The starting design was a 94-residue minibinder against a Streptomyces competence protein CoiA nuclease-like domain-containing protein.

Target: MFHKELGAINLSELDLTSAGDRRLWESLHGKTVRGDLECLECRENDPGCPQWMFLRLWKGRPVAVHYSTGIRHPTAPESPRHKALKERIARVAEHAGFSADLEACAADGRRRTDVLVHGENGLQLGCEIQLSYATAHAVAKRSDIARADGLTPLWTTDDIGAPLIERTPWARIDKMPLEAFSSGNALLVRGGVKGLNLKKCDSRNPLLILSG

Starting design: SVIDEVFAQLDLDGYSDAEREIFEQYKNALVDGDDAAIDEILESDQVEGLANVLANEFSWVLEANPNASPKEIIQMVKMKMDIWAGLAGEESSQ

In silico complex, binder last:
């Protein structure tokens, strides 16, 4: 891992019976904040998206642990459909006269945006693609992080049951094969202007209303 | 068009005739891809009336941009509509 002031630190080489190594450990353990310790393995694999760590003892041994994020695991494969739609949204944005960045990361490592669209006057639209199941909590958390970074979120899904209404601006498309996304064929797009204002109920199956 | 379908969901009966008129001009400019018409709206004295309609109907703009100006509200809604139109294969030619 890498410390901003101390440089590279190898926890596997720490010997806590050594006074010097024990002082180094005690100077860091429980005393760092997000942004102090970067994972070097994640930096090597994805240098544009820093991953922050904190220290703990596991069975008496020094270990580094990643801070929780809303980002997909860096080694998880992206589906071809997700990749194709992401690239299509970027092309669409550029065709409309905006600039677009794929896989834009926040410096604090809390956010990786599928397509970041830049408008005039510093306006930013954070486009997210959701082609798999997501919980309402996960959608809300990722959208709140984007808003805190000054991004307006826009979610695109092909899942009629996706929990997007009242949580984020959204678009719904029909389920389409990979070729429909990559070839530039017209998509049937639906989206809500207003969401249903959901009230909490005792039901374990809250109903979301998607408009289009 | 996808823009017409989205905007048809709105109930504008509670707005003034002036607010409905500028909103219709904005919608038509978006549908036609007429960026010059959008620029004229942004520089007109009708900009605050249009921004009022859009902020009420697209409340997520202010949730993400609580200090957004009238022009910024209009531009953010335009960005969203341009993306949707592009996905739908609808030309934004001008």
């Amino acid at each position: 891992m890498f410390h901003k002031e101390l440089g590279a630190i190898n926890l596997s080489e720490l010997d806590l019976t050594s006074a010097g190594d024990r002082r180094l450990w005690e100077s860091l353990h429980g005393k760092t904040v997000r942004g102090d310790l970067e994972c070097l393995e994640c930096r090597e694999n994805d240098p544009g998206c820093p991953q922050w760590m904190f220290l703990r003892l596991w069975k008496g041994r020094p270990v580094a642990v990643h801070y929780s994020t809303g980002i997909r695991h860096p080694t998880a494969p992206e589906s071809p459909r997700h990749k194709a739609l992401k690239e299509r949204i970027a092309r669409v944005a550029e065709h409309a006269g905006f600039s677009a960045d794929l896989e834009a990361c926040a410096a604090d490592g809390r956010r990786r945006t599928d397509v970041l669209v830049h408008g005039e006057n510093g306006l930013q639209l954070g486009c997210e693609i959701q082609l798999s199941y997501a919980t309402a909590h996960a959608v809300a958390k990722r959208s709140d992080i984007a808003r805190a970074d000054g991004l307006t979120p826009l979610w695109t899904t092909d899942d009629i049951g996706a929990p997007l209404i009242e949580r984020t601006p959204w678009a719904r498309i029909d389920k389409m094969p990979l070729e429909a996304f990559s070839s530039g064929n017209a998509l049937l797009v639906r989206g809500g202007v207003k969401g249903l204002n959901l009230k909490k109920c005792d039901s374990r199956n809250p109903l979301l209303i998607l408009s289009g | 068009s996808v823009i017409d379908e989205v905007f048809a969901q709105l109930d504008l009966d509670g707005y003034s005739d002036a607010e409905r008129e500028i909103f219709e001009q904005y919608k038509n400019a978006l549908v036609d891809g007429d960026d010059a018409a959008i620029d004229e709206i942004l520089e007109s004295d009708q900009v605050e009336g249009l921004a009022n309609v859009l902020a009420n109907e697209f409340s997520w703009v202010l949730e993400a941009n609580p200090n957004a100006s009238p022009k910024e509200i209009i531009q953010m809604v335009k960005m969203k509509m341009d993306i949707w139109a592009g996905l739908a294969g609808e030309e934004s030619s001008q």

All structures and effects on binding were computed, not measured, and reflect how a prediction judged each interface.

The binder's fifth helix supplied most of the contacts. M79 lay against target F98, V117 and G119, W84 against target L154, A171, V189 and G191, and L87 against target R88 and I89. Outside that helix, binder E57 formed a salt bridge with target K194, and binder F58 rested on target V193.

## Design 1: positions 72 and 87

Given E to D at position 72 and L to M at position 87, the binder was predicted to bind about as well as the start. The shorter D72 still reached target L123. M87 kept the backbone hydrogen bond to target R88 and the packing against I89, though not the backbone bond to L187. Methionine seemed a tolerable nonpolar substitute, but neither mutation was kept.

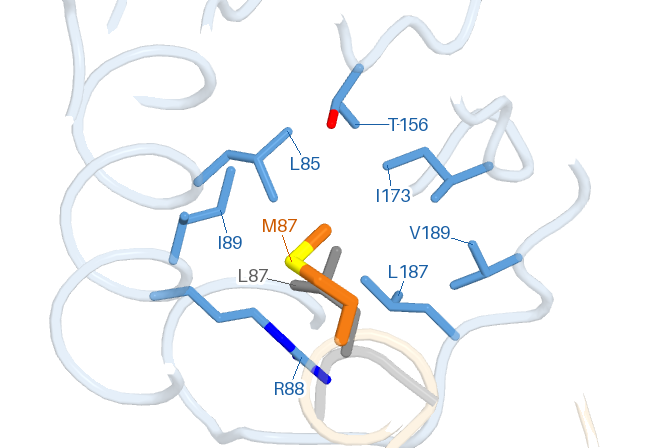
L to M at position 87 near target R88, I89 and L187, with the old side chain gray, the new one orange and target residues blue. In every panel, a dashed line is a polar contact in that particular model; some don't hold up in repeat predictions, and the text doesn't count them.

## Design 2: position 76

Applied to the starting design, M to L at position 76 favored predicted binding. In the fifth helix, L76 stayed against target L123 but left T152, while binder M79 gained target L125 and binder E91 hydrogen-bonded to target H95. The shorter, branched leucine may have let its neighbors settle more closely. This became the best design so far.

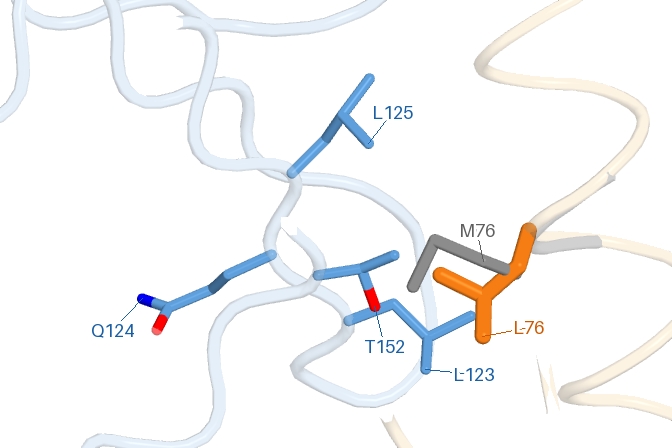
M to L at position 76 near target L123, L125 and T152.

## Design 3: positions 65 and 90

With N to K at position 65 and E to L at position 90 in place, modelled binding was stronger than for the best design so far. Position 65 traded a hydrogen bond to target T152 for packing against L123. Position 90, previously without a lasting contact, met target N185 and A186, and neighboring binder E91 gained a salt bridge to target R91. Both loop mutations were carried forward, their contributions unseparated.

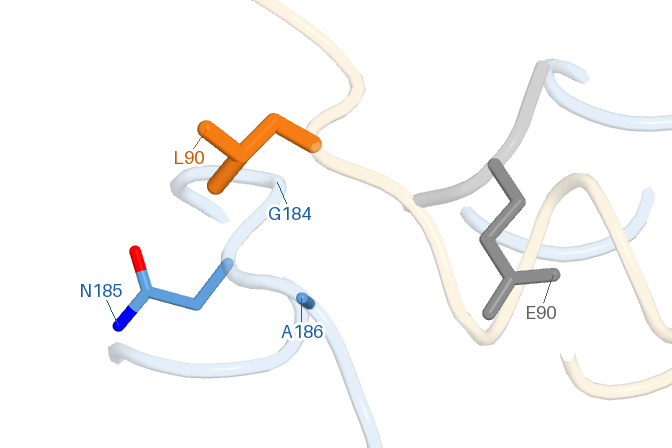
E to L at position 90 near target G184, N185 and A186, with the old binder overlaid on the new pose.

## Design 4: position 91

The mutation evaluated was E to M at position 91, and it gave a far looser predicted binder than design 3. The loop glutamate had formed salt bridges with target R88 and R91 and a backbone hydrogen bond with G184. Methionine lost all of these, and its packing against target V92 and G184 apparently could not compensate. It was dropped.

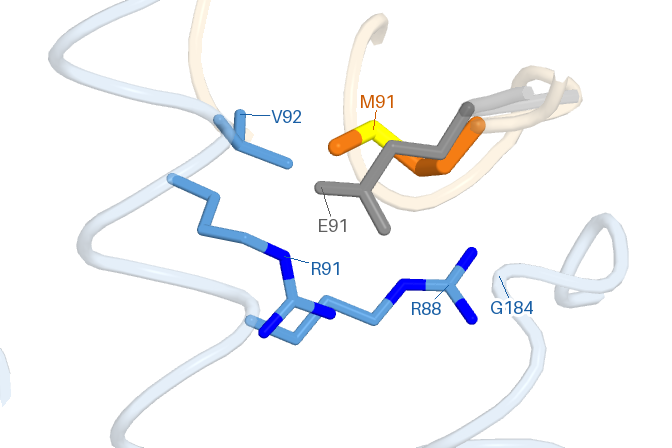
E to M at position 91 near target R88, R91, V92 and G184.

## Design 5: position 91

Given E to Q at position 91, the binder was expected to bind worse than design 3. Glutamine, similar in shape but uncharged, lost both salt bridges and only grazed target V92, H95 and G184. Together with the methionine result, this suggested that the negative charge mattered, and E91 stayed.

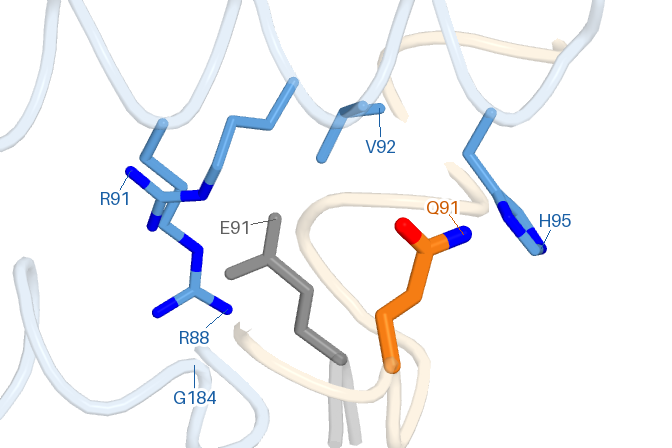
E to Q at position 91 near target R88, R91 and H95.

## Design 6: positions 64 and 87

Applied to the best design so far, A to G at position 64 and L to E at position 87 strongly disfavored predicted binding. G64 only brushed target T152, where alanine had packed. E87 hydrogen-bonded to target T156 but brought a charge beside nonpolar I89. The binder shifted, and its E91 lost target R91 and G184. A buried charge or a floppier loop could have been responsible, and neither mutation was kept.

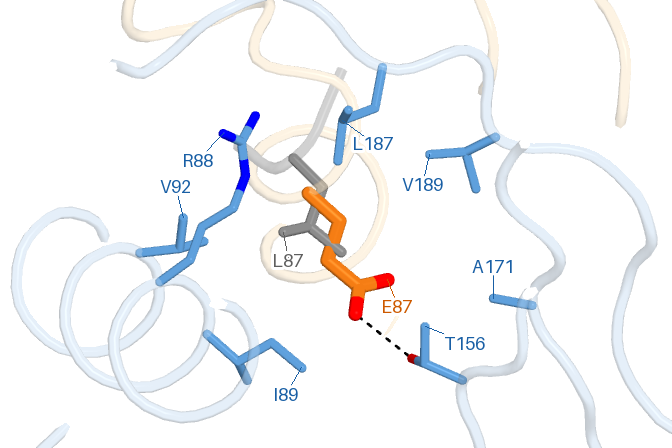
L to E at position 87 near target R88, I89 and T156.

## Design 7: positions 10 and 11

With L to I at position 10 and D to K at position 11 in place, computed binding was about the same as for design 3. Isoleucine sat more fully against target V193. Position 11 had no stable contact with either charge, probably explaining why the reversal was tolerated. Both loop mutations were set aside.

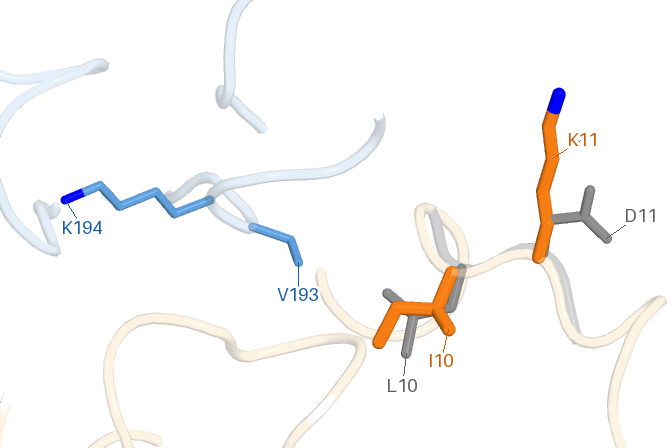
L to I at position 10 and D to K at position 11, with target V193 and K194.

## Design 8: positions 6 and 64

The next pair, V to I at position 6 and A to Y at position 64, gave a predicted binder about as tight as design 3. In the first helix, I6 had less contact with target V193. Y64 spread across target S143, R147, P153 and P169 and hydrogen-bonded to the backbone of R167. The broader contact brought no net gain, and neither mutation was kept.

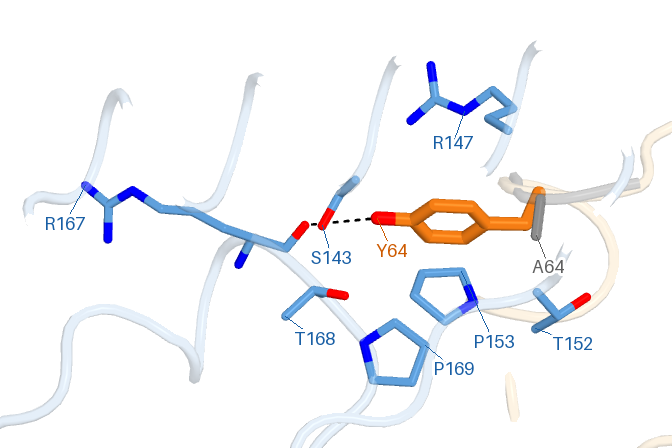
A to Y at position 64 near target S143, R147, R167 and P169.

## Design 9: positions 10 and 56

Given L to W at position 10 and N to Q at position 56, the binder was predicted to bind worse than design 3. Tryptophan, like leucine, merely skimmed target V193, and position 56 in the fourth helix stayed unengaged, so local contacts did not explain the decline. Elsewhere, binder L90 lost its packing and E91 its salt bridge to target R91. The pair was discarded.

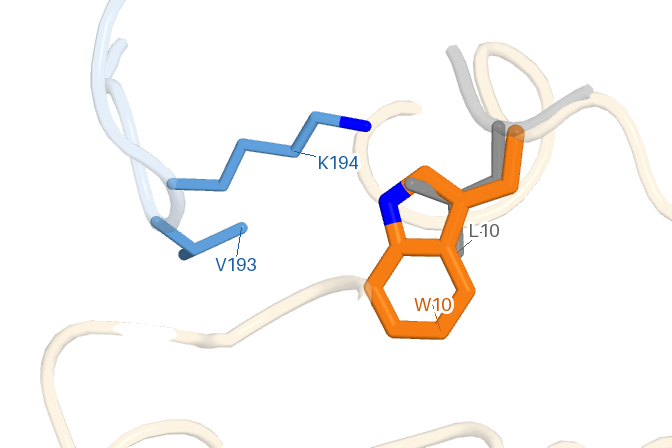
L to W at position 10, with target V193 and K194.

## Design 10: positions 79 and 87

Applied to the best design so far, M to I at position 79 and L to H at position 87 heavily disfavored modelled binding. The binder could not be placed reliably, leaving its new contacts unknown. Isoleucine may have lacked methionine's reach toward target F98, V117 and L125, or polar histidine may have fitted poorly beside target I89. Both were dropped.

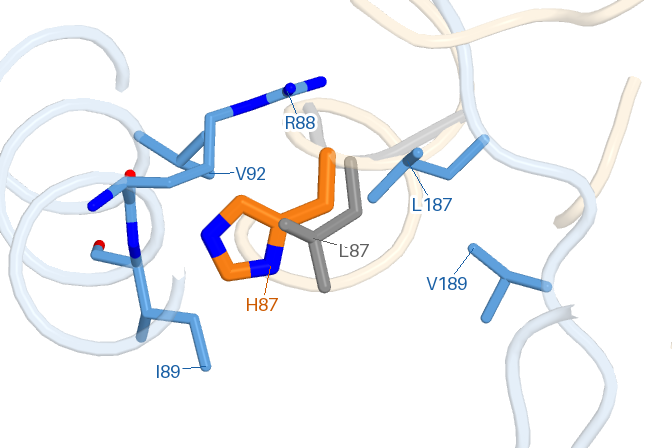
L to H at position 87, overlaid on the earlier design's pose, near target R88, I89 and L187.

## Design 11: positions 57 and 58

With E to L at position 57 and F to H at position 58 in place, predicted binding was weaker than for design 3. Leucine could not form the salt bridge to target K194, and histidine lost phenylalanine's contact with target V193. The binder moved, and its W60, A64 and K65 also lost contacts. The original pair, which was retained, seemed to steady this loop.

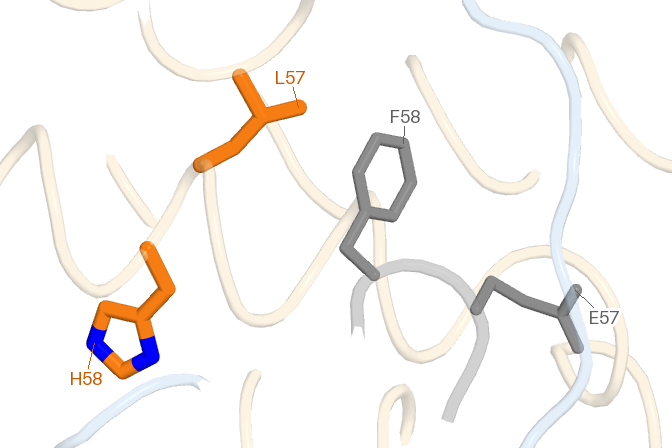
E to L at position 57 and F to H at position 58, with the old binder overlaid on the new pose and no target residue near enough to draw.

## Design 12: position 87

Evaluated alone, L to K at position 87 gave a far looser predicted binder than design 3 and was dropped. No reliable bound arrangement emerged. Leucine had packed against target R88 and I89, so lysine probably brought an unwelcome positive charge to a largely nonpolar site bordered by arginine.

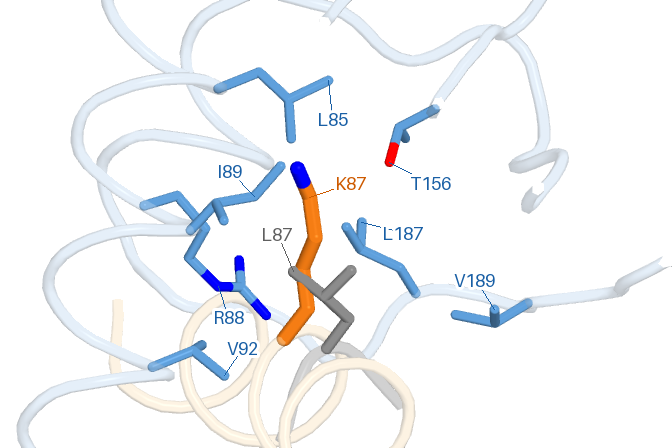
L to K at position 87, overlaid on the earlier design's pose, near target R88, I89 and V189.

## Design 13: position 64

Given only A to Y at position 64, the binder was expected to bind much like design 3. Tyrosine kept target T152 and added S143, R147, P153 and P169, while binder E63 gained a salt bridge to target R147. Why this brought no benefit was unclear, but it made a gain masked by position 6 in design 8 unlikely. Alanine stayed.

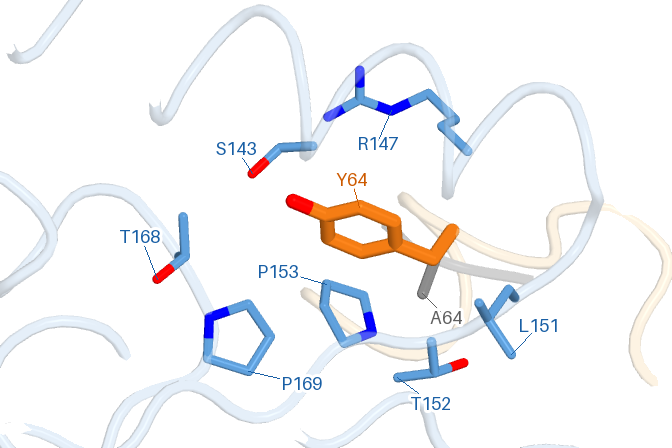
A to Y at position 64 near target R147, T152, P153 and P169.

## Design 14: positions 58 and 64

Applied to the best design so far, F to S at position 58 and A to R at position 64 sharply disfavored computed binding. S58 replaced packing against target V193 with a hydrogen bond to its backbone, and R64 lay against target R147. The binder repositioned, and its K65 and L90 lost their packing. Lost aromatic contact and repulsion between arginines were both plausible causes, and neither mutation was kept.

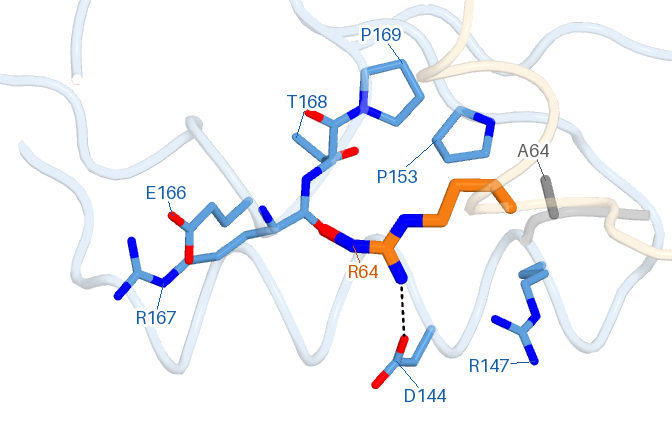
A to R at position 64 near target D144, R147 and R167.

## Design 15: positions 63 and 80

With E to D at position 63 and K to V at position 80 in place, predicted binding was stronger than for design 3. Loop residue E63 had hardly reached target R147, whereas D63 lay against it and formed a salt bridge with target R167. In the fifth helix, V80 packed against target L125, which lysine had only grazed. Binder W60 gained target T168, though K65 and Q75 lost their packing against target L123. Better charge pairing, a better nonpolar fit or both may have helped, and both mutations were kept.

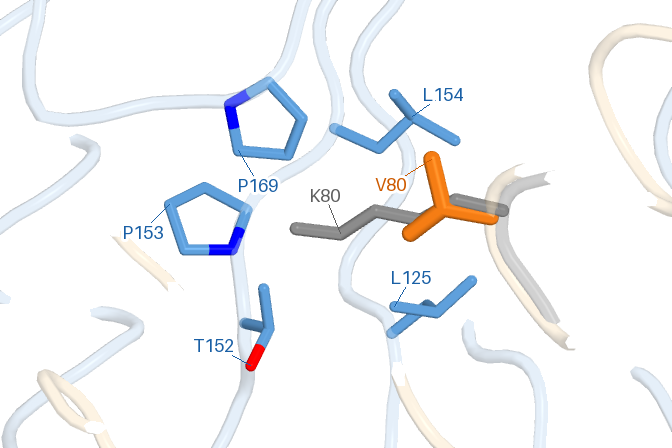
K to V at position 80 near target L125, L154 and P169.

## The resulting binder

Design 15 was the best overall, with far better predicted binding than the start. It carried E to D at position 63, N to K at position 65, M to L at position 76, K to V at position 80 and E to L at position 90.

Final design: SVIDEVFAQLDLDGYSDAEREIFEQYKNALVDGDDAAIDEILESDQVEGLANVLANEFSWVLDAKPNASPKEIIQLVKMVMDIWAGLAGLESSQ

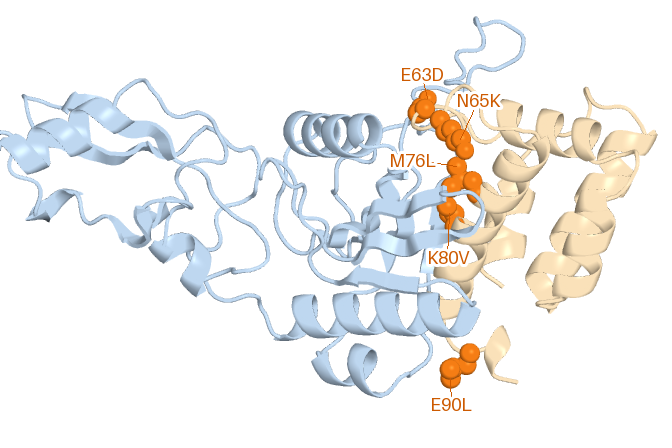
The final complex, with the target pale blue, the binder pale orange and side chains that differ from the start as orange spheres.

The predictions favored a nonpolar face on the binder's fifth helix, with M79, V80, I83, W84 and L87 covering the target's strands and adjoining helix. Leucine was preferred at position 76, perhaps indirectly. Around this core, they favored F58 against target V193 and acidic side chains at positions 57 and 63, facing target K194 and R167. Glutamate at position 91 beat both neutral replacements, although neither it nor K65, L76 or L90 appeared among the final contacts.

The predictions argued against charged or polar residues at position 87, neutralizing position 91 and polar replacements for F58, though of the changes at positions 58 and 87 only lysine was tested alone. Extra bulk at positions 6, 10 and 64 brought no predicted gain.